User: The target is a bacterial 4Fe-4S dicluster domain-containing protein. Where does this 85-residue minibinder sit on it?

Target: MAKKRIVLTFPPELVDQPIIYRLVKDYDLVLNILRAQVTPKEEGKMVLELEGGKEGINKGLRYLEDIKVDVQPLAKDIKLDEQECTSCGACIAVCSPKALSMNKESWKLEFDRDRCLLCGLCVPACPLGVIQVEFD

Starting binder: SFKDFLKKILKKIKKIFEKFKDKEKALKALKAFLSNTIIVHIEDNPENLEAIEKLRKEIYEIMRSHKDYDEAKKKVIKFIKKLLA

Structure prediction before any mutation:
């Protein structure tokens, strides 16, 4: 039995598809949903942990790629260059667990590592490129 | 006060313009900044919503209507300074 954590991004036309059911049923996987942001007719995002045989995991990943779901590995850590950050908050909009927020009085960007699920979605959201992922 | 809010807005906008060399990336950052500050400010100051939305729309229009980035920056700063006068 192996475990793999991935970040899925669904185009809007796939948000109402039974992707989770097919992964479990067709590839004999146990799934843990670590985070989900799924709204009808909008782009969906999900952090999953897949558990099963290596072949089942690989076939499940190929299935996701075949149906045009974007699949990324989960980041190990997130680094923010606080000195270069303008605190614009572009990353806040993609941070569903609210690990990134704006301080009400100072308007500075705050990062609560305890809330962070390490999905890495904030990295491409930063227009200045001051957020980096660390993979292992 | 609303004028204190405008002073803070002007300071942050100047820092955004200083850090970004590309107009489109600056506009992305500016939109995010103004949206977030509206959310945190309106919670305690709901009476300012209409004025802040008008401010945000004018800033976006100035940025969109001036192709030259340096000109757009100057016009945005002038607009906010007139409101502070």
């Amino acid at each position: 039995m192996a475990k793999k954590r991935i970040v899925l991004t669904f185009p809007p036309e796939l948000v109402d598809q039974p992707i989770i059911y097919r992964l479990v049923k067709d590839y004999d996987l146990v799934l843990n949903i670590l985070r989900a942001q799924v709204t009808p007719k909008e782009e969906g995002k999900m952090v999953l942990e897949l558990e099963g045989g290596k072949e089942g995991i690989n076939k499940g990943l190929r299935y996701l790629e075949d149906i045009k779901v974007d699949v990324q590995p989960l980041a190990k850590d997130i680094k923010l260059d606080e000195q270069e950050c303008t605190s614009c908050g572009a990353c806040i909009a993609v941070c569903s667990p609210k690990a990134l927020s704006m301080n009400k009085e100072s308007w500075k960007l705050e990062f609560d590592r305890d809330r962070c699920l390490l999905c890495g979605l904030c990295v491409p959201a930063c227009p200045l490129g001051v957020i980096q992922v660390e993979f292992d | 006060s609303f004028k204190d809010f405008l002073k803070k807005i002007l300071k942050k906008i100047k820092k955004i313009f200083e850090k970004f060399k590309d107009k489109e990336k600056a506009l992305k950052a500016l939109k995010a900044f103004l949206s977030n500050t509206i959310i945190v400010h309106i919670e305690d100051n709901p009476e300012n919503l209409e004025a802040i939305e008008k401010l945000r729309k004018e800033i976006y229009e100035i940025m969109r209507s001036h192709k030259d980035y340096d000109e757009a920056k100057k016009k945005v700063i002038k607009f906010i300074k007139k409101l502070l006068a």

Model: The site is mostly loops, spanning target residues 83–92, 102–107 and 124–128. The binder meets it with helices 1 and 2 and the loops that follow them. All structures and binding effects here are computed predictions, not measurements.

User: If we swap K8M into the binder, does it hold the target any differently?

Model: Yes, its predicted hold is far weaker. K8, in helix 1, hydrogen-bonds to the backbone of target E105 and lies against target W107. Methionine cannot donate that bond, which may be why the mutant has no reliable placement.

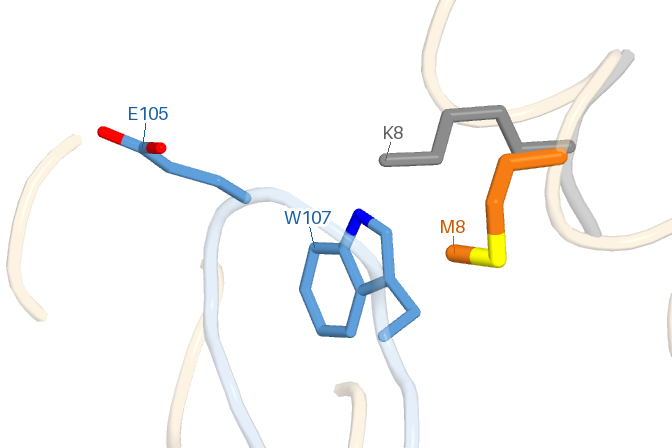
K8M near target E105 and W107, with the old side chain gray, the new one orange and target residues blue. Dashes in these pictures mark polar contacts in a single prediction; only those that persist from model to model count as bonds in the text.

User: What does K28M do to affinity?

Model: It leaves predicted affinity about the same. This helix 2 residue trades a hydrogen bond to the backbone of target A125 for packing against target P127. Contacts also shift elsewhere, and the gains may offset the losses.

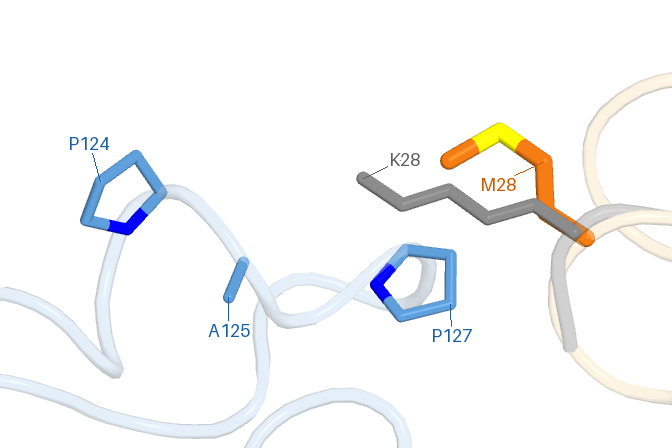
K28M beside target P124, A125 and P127.

User: Do K8Q, K12R and K73R together reduce affinity?

Model: Yes, predicted affinity falls. In helix 1, Q8 still touches target W107 but loses the E105 bond, while R12 bonds to the target backbone at S106 instead of T86. Position 73, in helix 4, makes no lasting contact either way. Binder K28 also loses its bond, and no single substitution can be blamed.

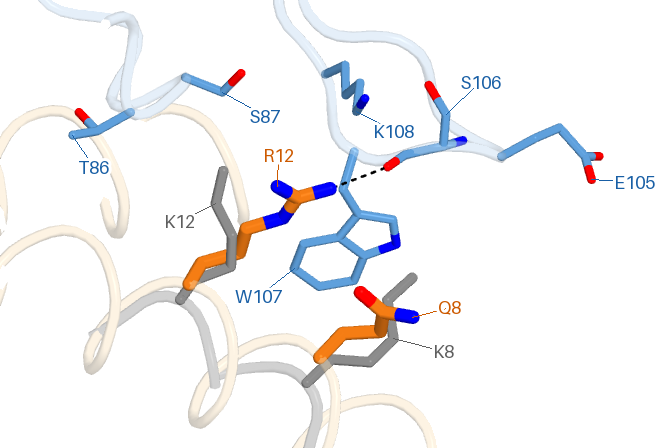
K12R and K8Q with target T86, E105, S106 and W107.

User: What's the verdict on K19Q, K28Y and T37Y?

Model: Unfavorable: predicted binding is far weaker. K19, in helix 1, forms a salt bridge with target E84, K28 bonds to target A125, and T37, in helix 2, touches target M102 and W107. Lost charge or added bulk could be responsible, but the mutant's position is too uncertain to tell.

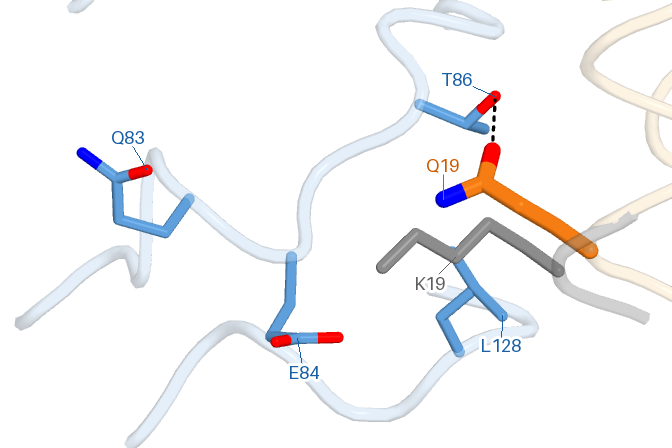
K19Q near target Q83, E84, T86 and L128.

User: Is D44E bad news for binding?

Model: Yes, modelled binding suffers. D44, in the loop after helix 2, forms a salt bridge with target K104, whereas E44 finds no steady partner. The charge is unchanged, so the extra length probably misplaces it.

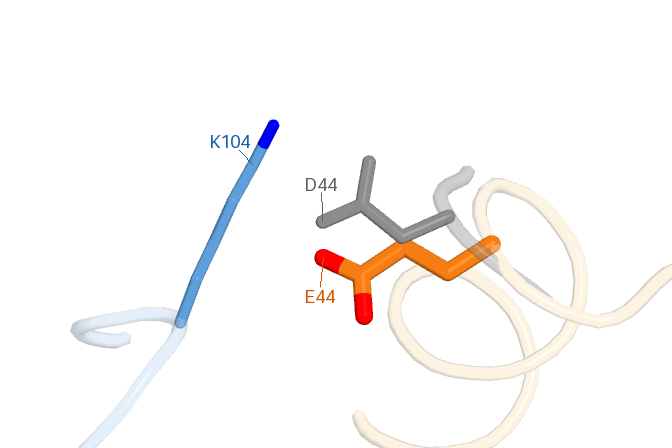
D44E beside target K104.

User: Does T37A hurt or help?

Model: Neither, in the prediction. Alanine gives up target M102 but keeps W107, which binder V40 now touches too. The threonine hydroxyl appears dispensable.

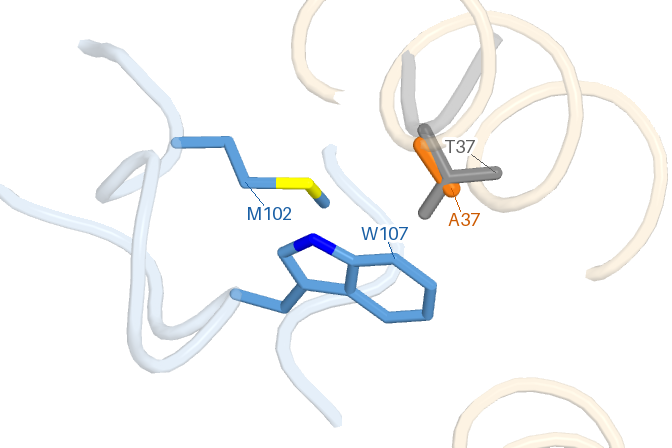
T37A with target M102 and W107.

User: With I9N, K19H and T37A, does the hold change?

Model: Yes, it is predicted to loosen greatly, with no dependable binding arrangement. I9, in helix 1, normally rests against target W107. Since T37A alone is tolerated, suspicion falls on putting polar asparagine beside that ring, disturbing K19's salt bridge to target E84, or both.

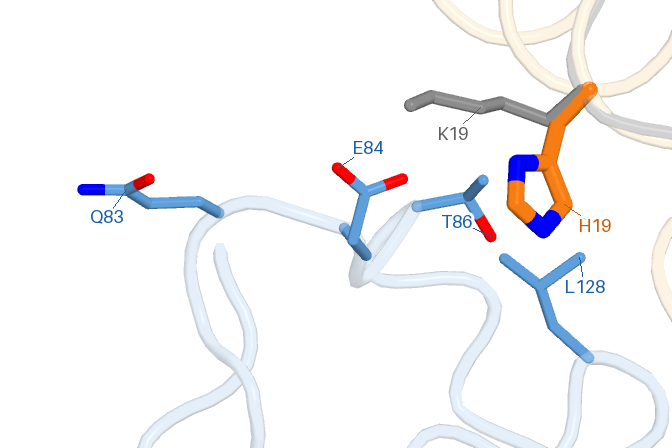
K19H, overlaid on the earlier design's pose, near target E84, T86 and L128.

User: What do F20E, A29S and E43Q do to affinity?

Model: They sharply reduce predicted affinity, so the starting design remains the current lead. Its loop residue F20 covers target P127 and L128, A29 in helix 2 meets target C88, and loop residue E43 pairs with target K104. The mutant cannot be placed with confidence, plausibly because two nonpolar contacts turn polar.

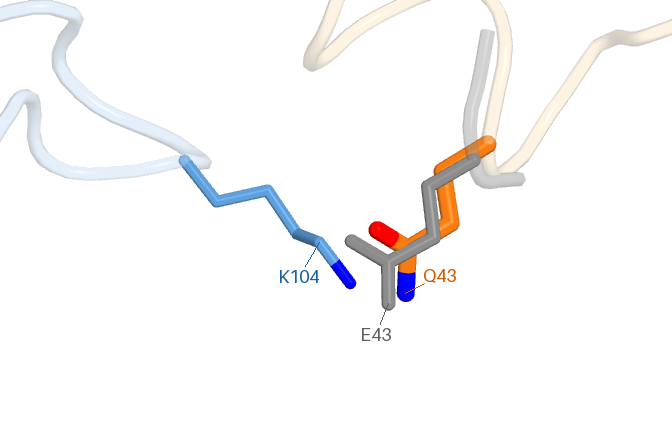
E43Q, overlaid on the earlier design's pose, beside target K104.

User: Do K8R, K15L and V40L reduce affinity?

Model: No, they raise predicted affinity, and this mutant becomes the current lead. R8 preserves the contacts with target E105 and W107. L15, in helix 1, settles against target T86, where lysine has no steady contact. L40, in helix 2, reaches target M102 as well as K104. Added nonpolar packing may explain the gain, though the three effects cannot be separated.

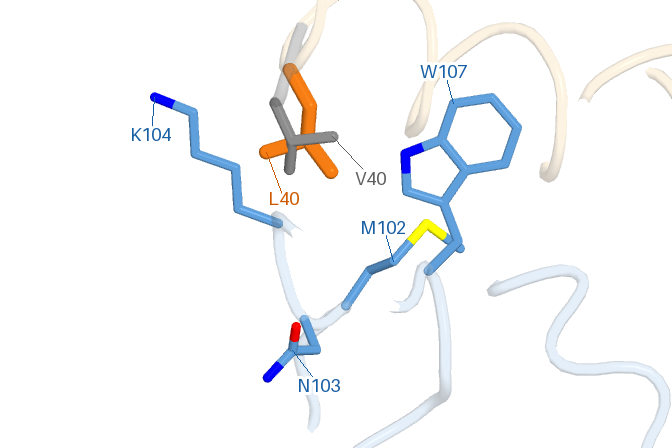
V40L with target M102, N103, K104 and W107.

User: What's the verdict on adding K12R to that lead?

Model: Indifferent: no real predicted change. Arginine keeps the hydrogen bond to target T86's backbone and adds others at S106 and W107, but binder L15 loses its packing. More hydrogen bonds need not mean a better interface, and K12 stays.

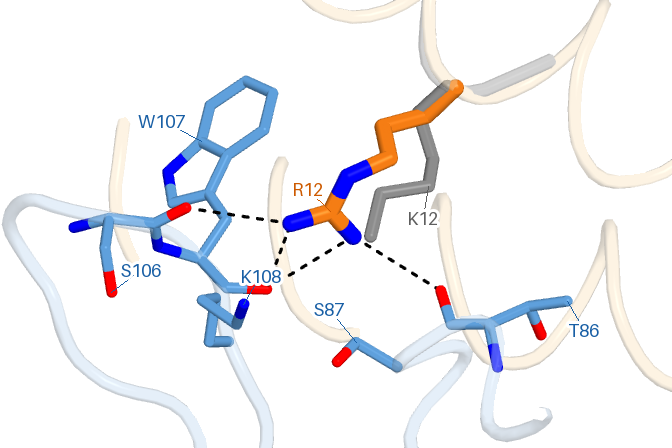
K12R near target T86, S106 and W107.

User: Is K75E bad news?

Model: No, it is predicted to be neutral. Neither side chain at this helix 4 position steadily touches the target, which probably explains why reversing the charge matters little.

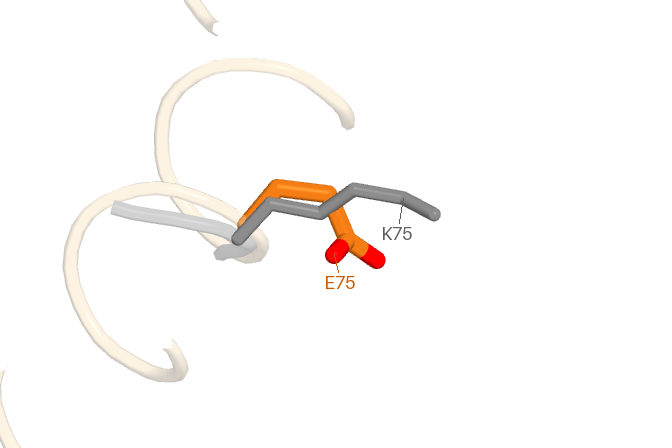
K75E, with no target residue close enough to draw.

User: Say whether L40I hurts or helps.

Model: Neither, as modelled. Isoleucine meets target M102 and K104 as leucine does, suggesting either shape fits. Binder D44's salt bridge disappears without a clear cost, so losing that bridge may not fully explain D44E.

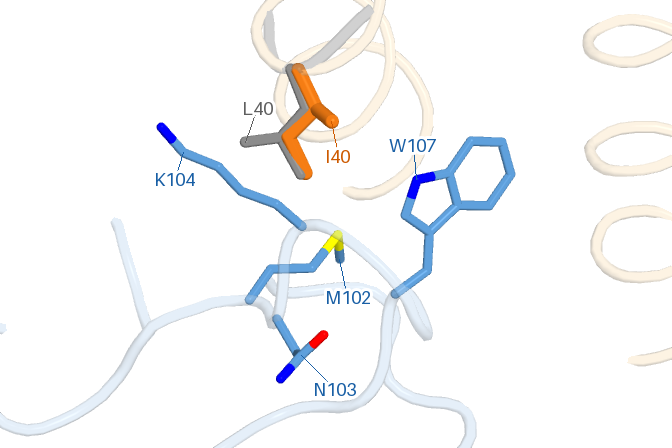
L40I beside target M102, N103, K104 and W107.

User: If we swap in F5L, does the binder hold on differently?

Model: Not really; the expected hold is much the same. Both residues sit against target W107 from helix 1, so an aromatic ring seems unnecessary here. Binder E43 loses its salt bridge to target K104 with little apparent consequence.

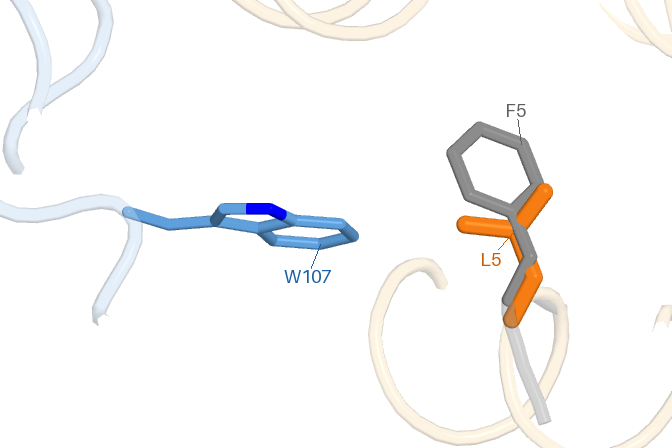
F5L beside target W107.

User: What does K12I do to affinity?

Model: It greatly reduces predicted affinity. Lysine donates a hydrogen bond to target T86's backbone, while isoleucine only grazes that residue. With arginine tolerated, this position appears to need a long side chain with a positive, hydrogen-bonding tip.

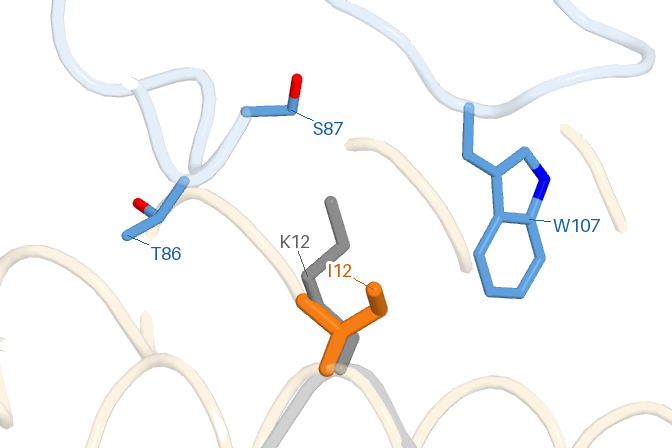
K12I near target T86, S87 and W107.

User: Does A32L reduce affinity?

Model: Yes, computed affinity drops steeply. A32, in helix 2, sits against target A90, and the mutant finds no convincing fit. Two alanines in contact probably leave too little room for leucine.

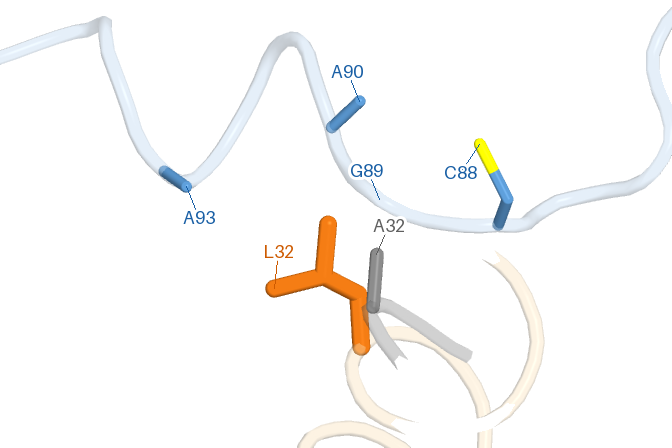
A32L with target C88, G89, A90 and A93.

User: What's the binding verdict on T37L?

Model: Favorable: predicted binding is stronger, and T37L joins the current lead. Like threonine, leucine contacts target W107. Binder H41 now meets target K104, while E43 loses its salt bridge there. Since alanine is neutral in the starting design, leucine's larger nonpolar surface is a likelier explanation than removal of the hydroxyl.

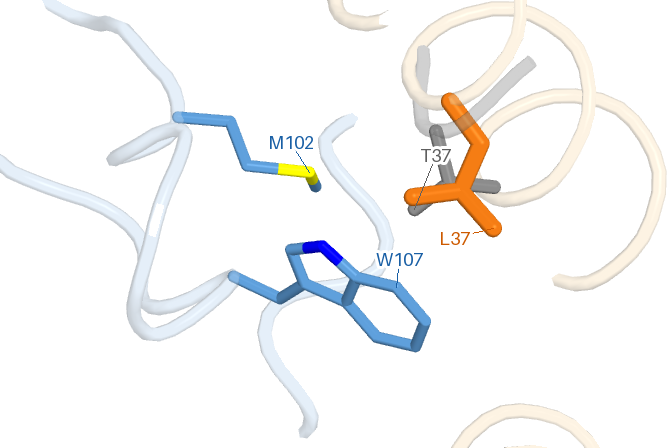
T37L near target M102 and W107.

User: Is H41F bad news for binding?

Model: No, predicted binding holds roughly level. This helix 2 position exchanges contact with target K104 for contact with W107, apparently an even trade, so H41 stays.

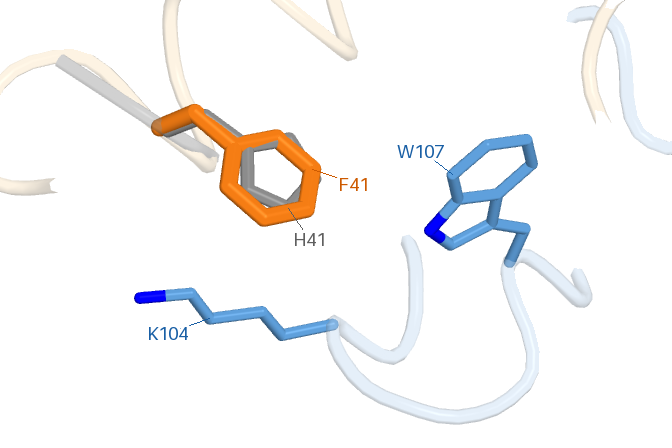
H41F with target K104 and W107.

User: Does F20W hurt or help?

Model: It hurts predicted binding badly. Tryptophan still lies against target P127 and L128, but binder K28 loses its bond to target A125. K28M loses that bond harmlessly, so the contacts do not fully explain the drop. The larger ring may fit poorly.

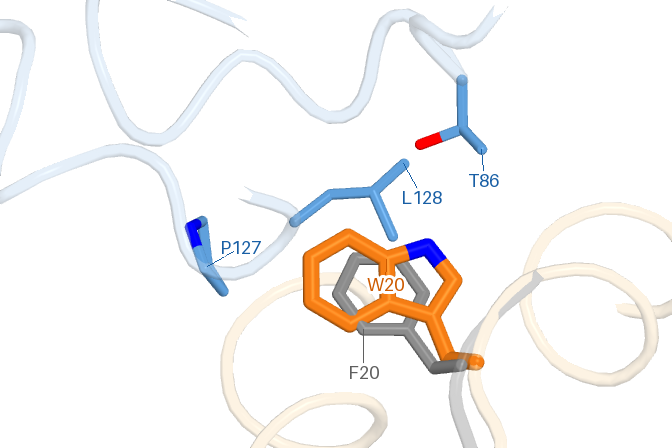
F20W beside target T86, P127 and L128.

User: Which design comes out best overall?

Model: The one carrying K8R, K15L, T37L and V40L. Its predicted binding is far better than the starting design's, although confidence in its interface is only moderate.

Final binder: SFKDFLKRILKKIKLIFEKFKDKEKALKALKAFLSNLIILHIEDNPENLEAIEKLRKEIYEIMRSHKDYDEAKKKVIKFIKKLLA

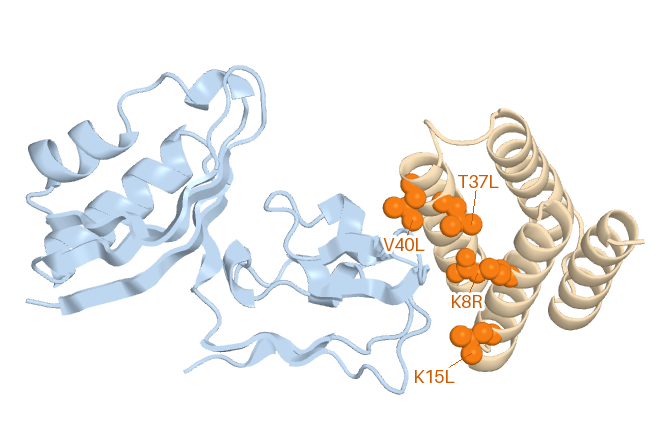
The whole final complex, with the target pale blue, the binder pale orange and side chains that differ from the start as orange spheres.

User: So what does this target want from a binder?

Model: The predictions favor nonpolar packing around target W107, supplied by binder F5, I9, F33 and L37. Leucine helps at 37 and is tolerated at 5. Binder L15 and L40 extend the packing to target T86 and M102, though their benefit appears only together with K8R.

They also favor long, positive hydrogen-bond donors, lysine or arginine, at binder positions 8 and 12, reaching the target backbone at E105 and T86. Binder F33 and N36 bond to the backbone of target C88 and G89, but neither is varied. The favored design keeps salt bridges from K19 to target E84 and from D44 to target K104.

Size appears to matter too: the predictions favor small alanine at binder position 32, against target A90, and phenylalanine at 20, against target P127 and L128. They argue against enlarging either, lengthening D44, replacing the donors at 8 or 12 with nonpolar residues and, less certainly, making the nonpolar contacts polar.